# Nanobody substitutions against a stress-response A/B barrel protein

The target is the stress-response A/B barrel domain-containing protein from Desulfovibrionaceae.

Target sequence: MLKHIVWWTLKDEAEGATGAENGRKMLEMLRGLEGRIPSLRSIDVSMEFLGSTTEPCQIILLSTHDDAEGLKAYAEHPEHMKCVEFIKKIVASRKAIDFIV

Starting nanobody, numbered sequentially along the chain: QVQLVESVGGLVQPGDSLRLSCAASGPTFDAYGFAWFRQVPGKEREFVSHIDWLDDTKYADSVEGRFTISRDSAKRTVYLQMNTLAPEDTAAYYCAAQLFGSYDYSNPKKYDSWGQGTLVTVSS

Backbone model:
């Protein structure tokens, strides 16, 4: 099983909206992928962070996939690419960790 | 999966400029990061330049200020503008791709798609 963790920071303003407004829209879009992409086994997305968080982060995603091929199929899926089109306009940074358990 | 094809390189004089292009085929161009590497026979591939999916760029020290990586999403093409070329820049140049790009951008093993390479010769 492959775990995919991504965290982002957001532009202060983009697409006629604040980072907070864009983050909430991004959250809804990403959560909406659940059940629509065969290789996406599970997905969790949050904008709520504890004070123990050390990294700059405004939104985080945890997804699971069978393997690297499954992750690639998810990433290239048309439904995911719709999210990427919006995300690219509103994010300031992206970090990711992919690991096998 | 992205497939990559570099433009024809060339023979140039020291001080000349040359622009390489790398055509990328596939439905997800905008989600990829890209890199240029170069290789002299008998040596390992050397990192030249990287652009991530958000257009953040990185350069090897040896080319910074002379080379510029860029992309054109409408043409699905990545470029390497090489200015002030020197004989030391003579190499086979390869474009490479990884979804979103790589944090470890100078490591060739982090890229899963590669072009065939194109020769750039700067006469001495």
């Amino acid at each position: 099983m492959l775990k995919h963790i991504v965290w982002w920071t957001l532009k202060d303003e983009a697409e006629g909206a604040t980072g907070a407004e864009n983050g909430r829209k991004m959250l809804e879009m990403l959560r909406g992928l659940e059940g629509r992409i065969p290789s996406l086994r599970s997905i969790d997305v949050s904008m709520e962070f504890l004070g123990s968080t050390t990294e700059p982060c405004q939104i985080i995603l945890l997804s699971t996939h069978d393997d690297a091929e499954g992750l690639k199929a998810y990433a290239e899926h048309p439904e995911h690419m719709k999210c990427v089109e919006f995300i690219k306009k509103i994010v300031a940074s992206r970090k990711a960790i992919d690991f096998i358990v | 999966q992205v497939q990559l094809v570099e433009s024809v390189g060339g023979l140039v004089q020291p001080g000349d400029s040359l622009r390489l292009s790398c055509a990328a085929s596939g439905p997800t161009f905008d989600a990829y990061g890209f890199a240029w590497f170069r290789q002299v026979p008998g040596k390992e591939r050397e990192f030249v330049s990287h652009i991530d999916w958000l257009d953040d760029t990185k350069y090897a020290d040896s080319v910074e200020g002379r080379f510029t990586i860029s992309r054109d999403s409408a043409k699905r093409t990545v470029y390497l503008q090489m200015n002030t070329l020197a004989p030391e820049d003579t190499a086979a140049y390869y474009c490479a791709a990884q979804l979103f790009g790589s944090y470890d951008y100078s490591n060739p093993k982090k890229y899963d798609s590669w072009g065939q390479g194109t020769l750039v010769t700067v006469s001495s």

The structures and binding effects here are model predictions, and experiments might show something different.

## Step 1: Thr28Asn, Trp53Val

Thr28Asn in CDR1 and Trp53Val in CDR2 weaken predicted binding, so the starting design remains the incumbent. There, Thr28 rests on target Met81, while Trp53 covers target Val84, Lys88 and Arg94 and makes a backbone hydrogen bond to Lys88. The variant has no reliable placement, leaving the cause unclear.

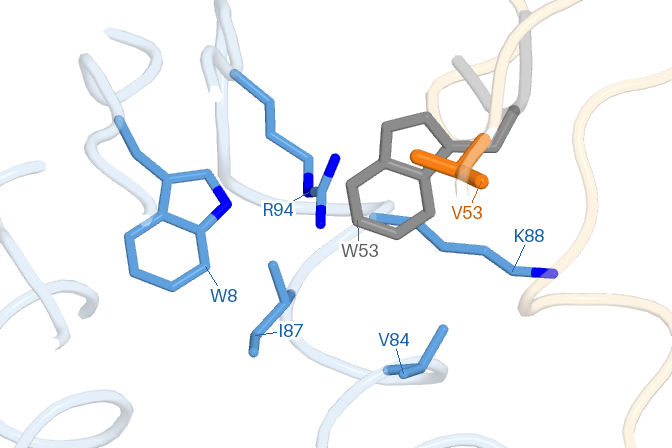
Trp53Val, with the old side chain gray, the new one orange, and target residues including Val84, Lys88 and Arg94 blue. Dashes in these pictures mark polar contacts in a single prediction; the description keeps to bonds found in a majority of the models.

## Step 2: Trp53Ile, Leu54Phe

With Trp53Ile and Leu54Phe, predicted binding is weaker, and both are dropped. Ile53 only grazes target Lys88. Phe54 keeps leucine's contact with that lysine but trades target Val91 for Ile87 and Arg94. The binder shifts, and its Asp30 loses a backbone hydrogen bond to Lys88. Isoleucine and valine both branch near the backbone, which may suit position 53 poorly, though neither is tested alone.

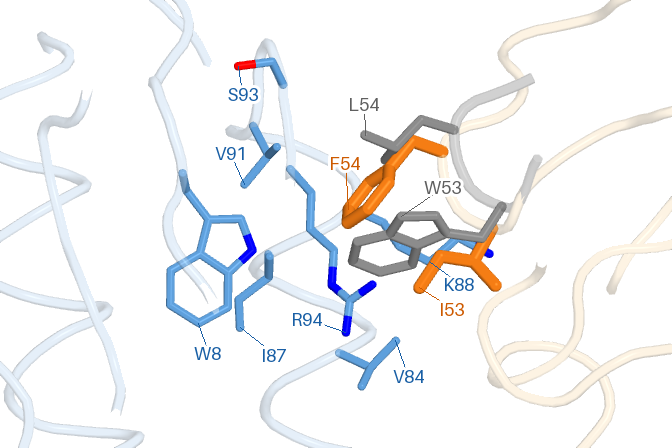
Leu54Phe and Trp53Ile with target Ile87, Lys88, Val91 and Arg94.

## Step 3: Thr28Ser, Ala31Val, Asp56Lys

Thr28Ser, Ala31Val and Asp56Lys strengthen predicted binding and enter the incumbent together. Residue 28 leaves target Met81 to hydrogen-bond with Glu76. Val31 settles against target Met81 and Val84, a hydrophobic helix patch that alanine hardly reaches. In CDR2, Lys56 brushes target Ala92, where aspartate has no lasting contact. These gains plausibly outweigh the loss of backbone hydrogen bonds from binder Asp30 and Trp53 to target Lys88.

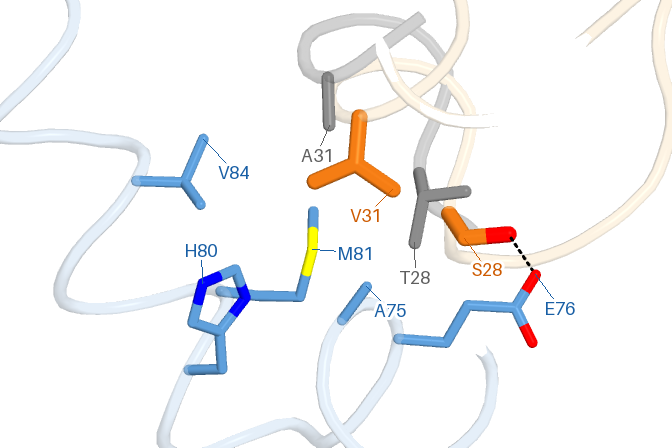
Ala31Val and Thr28Ser beside target Glu76, Met81 and Val84.

## Step 4: Tyr32Arg, Leu54Tyr, Phe100Arg

Combining Tyr32Arg, Leu54Tyr and Phe100Arg makes predicted binding much weaker, and the incumbent stands. Its Tyr32 hydrogen-bonds to target Glu76, its Leu54 lies against target Lys88, Val91 and Arg94, and its Phe100 meets target Ala75 and Arg94. The variant cannot be placed with confidence. Added positive charge near Arg94 is one possible cause.

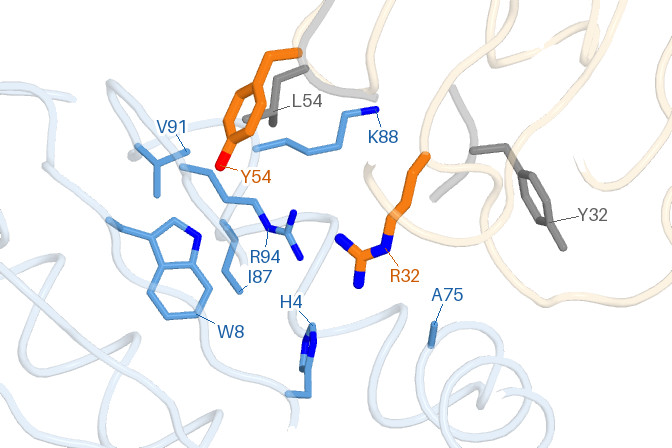
Leu54Tyr and Tyr32Arg overlaid on the incumbent's pose, with target Ala75, Lys88, Val91 and Arg94.

## Step 5: Leu99Arg

Leu99Arg alone sharply weakens predicted binding and is discarded. In CDR3, Leu99 sits against Lys72 and Ala75 on a target helix, whereas arginine yields no dependable complex. A long, positive side chain probably fits poorly beside a lysine and a small nonpolar surface.

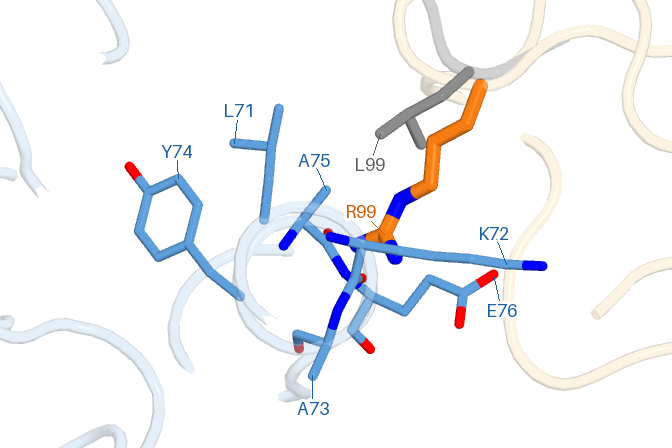
Leu99Arg overlaid on the incumbent's pose, near target Lys72, Ala75 and Glu76.

## Step 6: Ser28Thr, Trp53Tyr, Leu99Ile

After Ser28Thr, Trp53Tyr and Leu99Ile, predicted binding is essentially unchanged, so none is kept. Thr28 preserves the hydrogen bond to target Glu76. Tyr53 exchanges packing against target Lys88 for a backbone hydrogen bond to it, and also bonds to Arg94. Ile99 adds target Glu76 to leucine's contacts, while binder Leu54 loses target Val91. Each substitution conserves side-chain character, which may explain the tolerance.

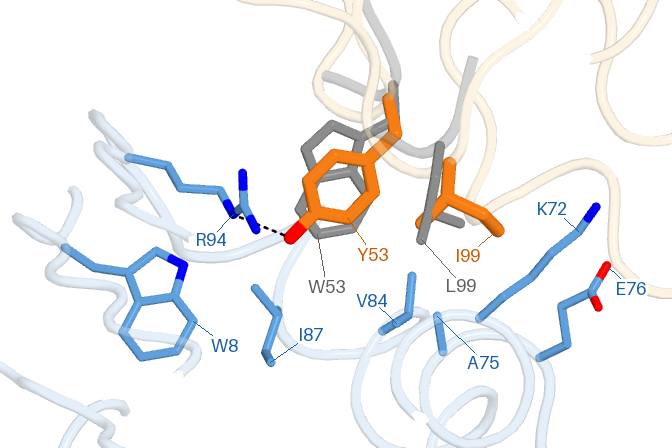
Trp53Tyr and Leu99Ile with target Lys72, Ala75, Glu76, Val84 and Arg94.

## Step 7: Leu99Lys

Leu99Lys gives far weaker predicted binding, and leucine stays. No trustworthy pose replaces the one in which Leu99 meets target Lys72 and Ala75. Together with the arginine result, this suggests that the site rejects positive charge, despite the nearby target Glu76.

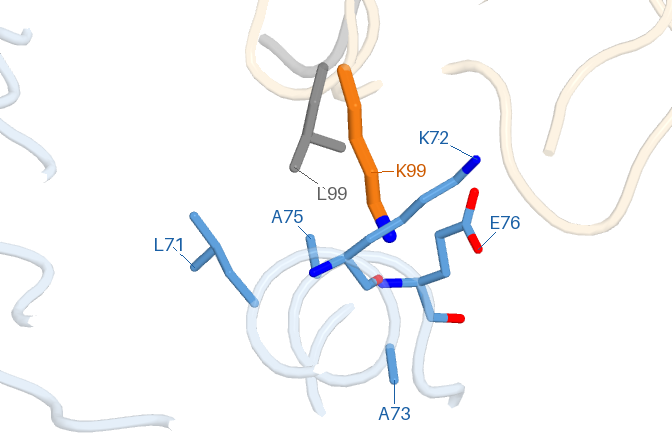
Leu99Lys overlaid on the incumbent's pose, beside target Lys72, Ala75 and Glu76.

## Step 8: Pro27Trp, Asp30Val, Leu99Met

Pro27Trp, Asp30Val and Leu99Met leave predicted binding weaker and are set aside. Trp27 covers target Glu76 and Met81, where proline only skims Met81, and Met99 adds Glu76 to leucine's contacts. Val30 touches target Val84 and Lys88 but gives up aspartate's salt bridge to that lysine. Binder Val31 also loses Met81. The added packing apparently does not repay these losses.

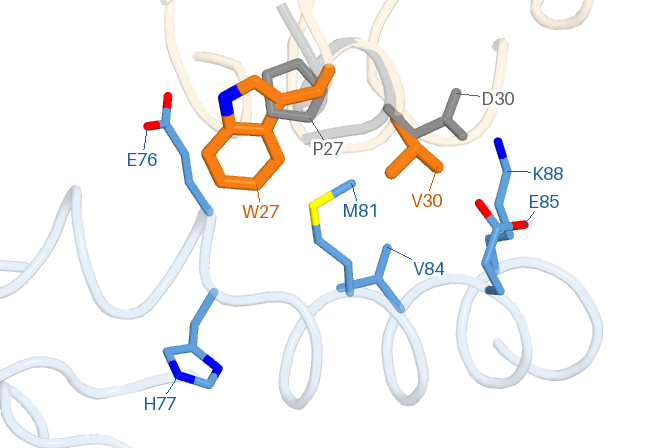
Asp30Val and Pro27Trp with target Glu76, Met81, Val84 and Lys88.

## Step 9: Gly33Ala, Ser102Gly

With Gly33Ala in CDR1 and Ser102Gly in CDR3, predicted binding is stronger, and both are carried forward. Neither position touches the target consistently, before or after. Binder Ser73 gains a hydrogen bond to target Lys88. An effect on loop shape is possible, but direct contacts do not explain the gain.

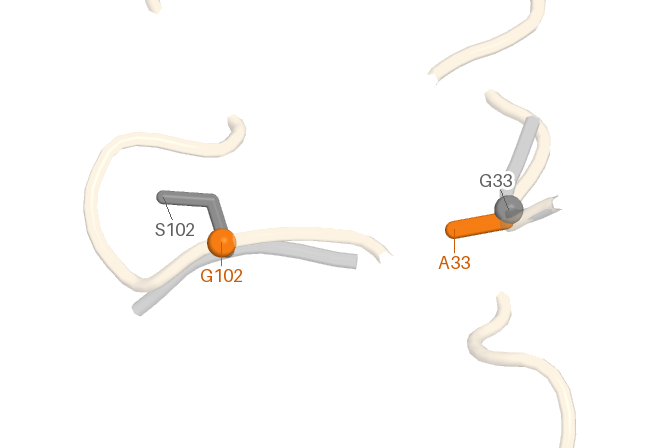
Gly33Ala and Ser102Gly, with no target residue close enough to draw.

## Step 10: Phe100Trp

Phe100Trp makes little difference to predicted binding, so the incumbent keeps phenylalanine. Either ring lies against target His4, Leu71, Ala75 and Arg94. Elsewhere, binder Ser28 gains target Met81 and binder Val31 loses target Val84. The site seems to accept a larger aromatic group without rewarding it.

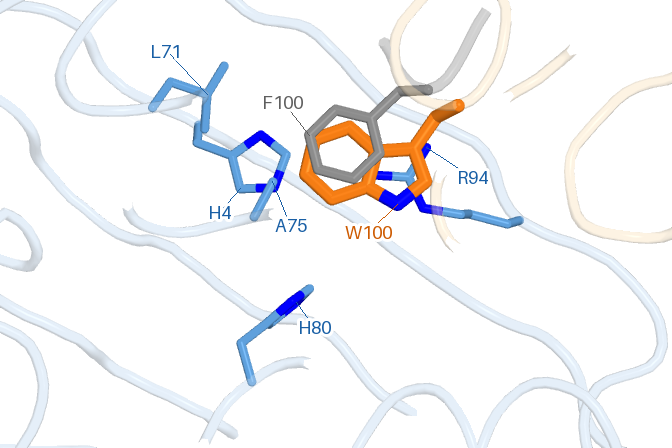
Phe100Trp among target His4, Leu71, Ala75 and Arg94.

## Step 11: Trp53Leu

Trp53Leu makes predicted binding much stronger and joins the incumbent. Of tryptophan's target partners, Val84, Lys88 and Arg94, leucine retains only Arg94, while binder Leu54 gains Ser93 on the same target strand. Binder Arg71 no longer sits near the like-charged target Lys88, although binder Ser73 loses its hydrogen bond and binder Asp30 approaches the acidic target Glu85. Leucine may let CDR2 seat better along the strand, but the contacts do not explain so large a gain.

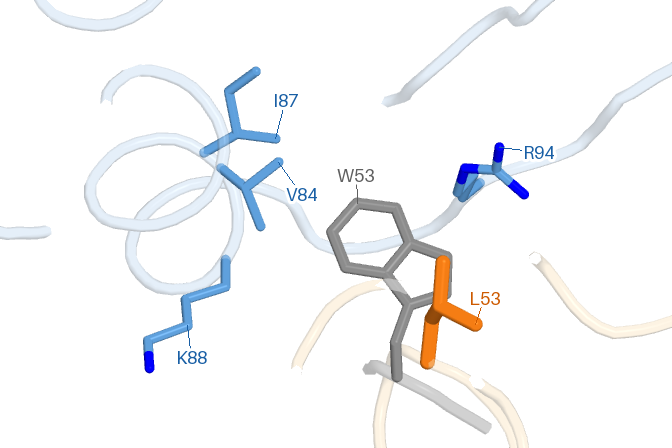
Trp53Leu with target Val84, Ile87, Lys88 and Arg94.

## Step 12: Tyr32Asn, Lys56His, Leu99Ile

Tyr32Asn, Lys56His and Leu99Ile greatly weaken predicted binding and are rejected. The nanobody adopts a different pose, with Asn32 against target Glu48 and hydrogen-bonded to the backbone of Met47 and Phe49. His56 grazes target Leu50 instead of Ala92 and Ser93, and Ile99 has no stable partner. Since isoleucine is tolerated in step 6, suspicion falls on losing the bond from Tyr32 to target Glu76.

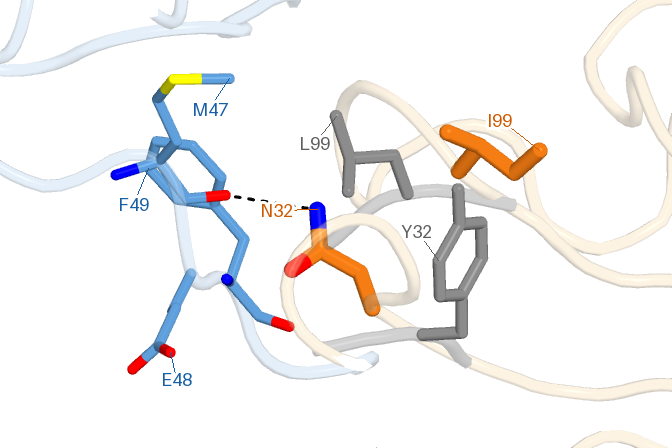
Tyr32Asn and Leu99Ile, with the incumbent overlaid on the variant's pose near target Met47, Glu48 and Phe49.

## Step 13: Val31Leu, Leu99Asp

For Val31Leu with Leu99Asp, predicted binding is far weaker, and the incumbent holds. Leu31 keeps target Met81 but exchanges Val84 for Ala75 and Glu76. Asp99 replaces leucine's packing with a salt bridge to target Lys72. Binder Tyr32 loses its hydrogen bond to Glu76, and binder Phe100 leaves target His4. An exposed charge pair seems poor compensation for these disruptions.

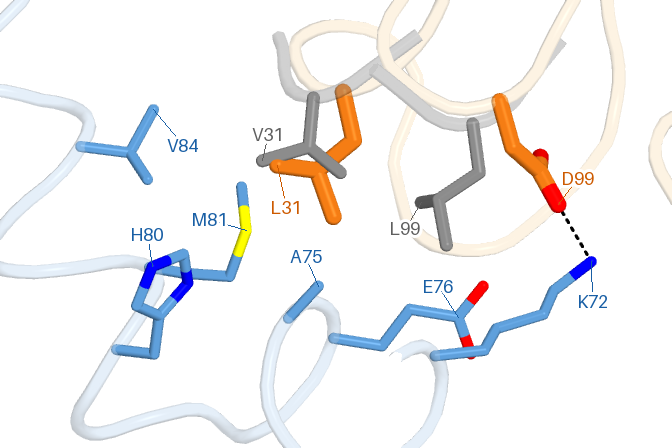
Val31Leu and Leu99Asp with target Lys72, Ala75, Glu76 and Met81.

## Step 14: Val31Ala, Gly102Ser, Lys109Glu

Val31Ala, Gly102Ser and Lys109Glu produce weaker predicted binding and are not adopted. Ala31 still meets target Met81 but falls short of Val84. CDR3 positions 102 and 109 have no persistent target contact in either design. Reduced hydrophobic contact at 31 may matter, though an indirect loop effect is also possible.

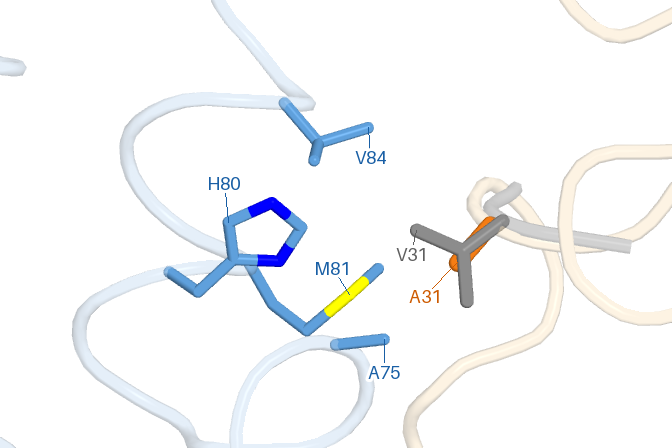
Val31Ala beside target Ala75, His80, Met81 and Val84.

## Step 15: Tyr32Ala, Leu54Ile, Leu99Arg

Under Tyr32Ala, Leu54Ile and Leu99Arg, predicted binding weakens severely, so nothing is carried forward. No credible pose emerges. Alanine removes the group that bonds to target Glu76, and isoleucine reshapes the side chain facing target Ser93 and Arg94. Arg99, already damaging alone, could suffice to explain the result.

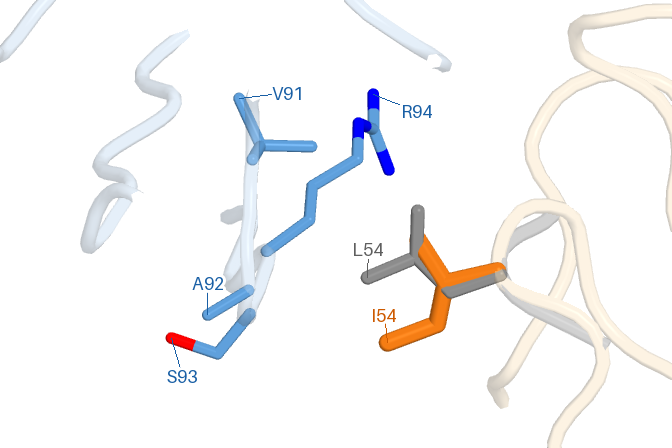
Leu54Ile overlaid on the incumbent's pose, with target Val91, Ala92, Ser93 and Arg94.

## Step 16: Leu53Gly, Phe100Ile

Pairing Leu53Gly with Phe100Ile yields much weaker predicted binding, and both are dropped. Gly53 loses leucine's contact with target Arg94. Ile100 reaches that arginine but abandons phenylalanine's target partners His4, Leu71 and Ala75. Stripping nonpolar surface from both loops is the likely cost.

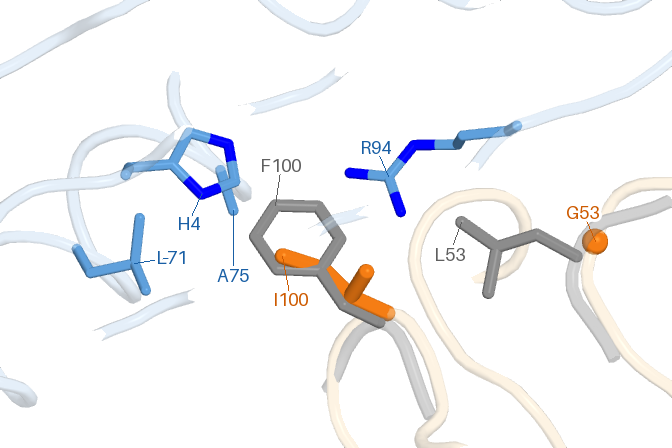
Phe100Ile and Leu53Gly with target His4, Leu71, Ala75 and Arg94.

## Step 17: Val31Thr

Val31Thr weakens predicted binding, so valine remains. Threonine has a similar shape but replaces a methyl with a hydroxyl, and it contacts target Ala75 instead of Met81 and Val84. This isolated substitution suggests that the patch prefers a nonpolar partner.

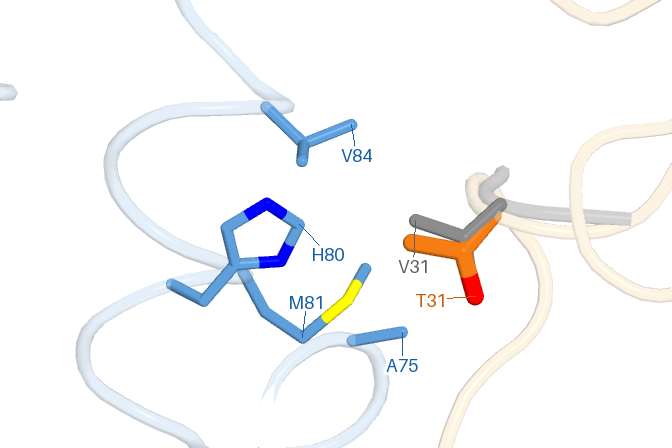
Val31Thr near target Ala75, His80, Met81 and Val84.

## What the predictions favor

The best design comes from step 11 and carries Thr28Ser, Ala31Val, Gly33Ala, Trp53Leu, Asp56Lys and Ser102Gly. Its predicted binding is much stronger than the starting nanobody's, and its interface is modelled with confidence.

Final sequence: QVQLVESVGGLVQPGDSLRLSCAASGPSFDVYAFAWFRQVPGKEREFVSHIDLLDKTKYADSVEGRFTISRDSAKRTVYLQMNTLAPEDTAAYYCAAQLFGGYDYSNPKKYDSWGQGTLVTVSS

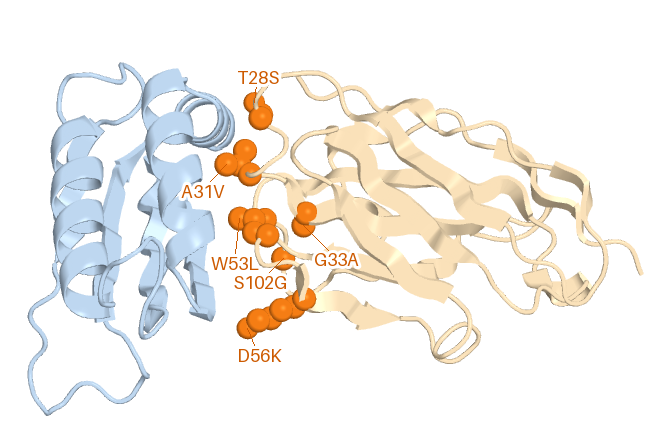
The whole final complex, with the target pale blue, the binder pale orange, and side chains that differ from the start as orange spheres.

The predictions favor nonpolar side chains across the target's helices and strands: Val31 on target Met81 and Val84, Leu99 on target Lys72 and Ala75, and an aromatic ring at 100 against target His4, Leu71 and Ala75. Leucines at binder positions 53 and 54 suit the strand around target Arg94, with Leu53 the clearest individual gain.

Favored polar partners are Tyr32 and a small hydroxyl residue at 28 beside target Glu76, and Asp30 paired with target Lys88. Support for these, and for binder Ala33 and Gly102, comes only from combined substitutions.

The predictions argue most directly against positive charge at binder position 99 and threonine at 31. Less directly, they disfavor aspartate at 99, replacing Tyr32, a nonaromatic residue at 100, and valine, isoleucine or glycine at 53.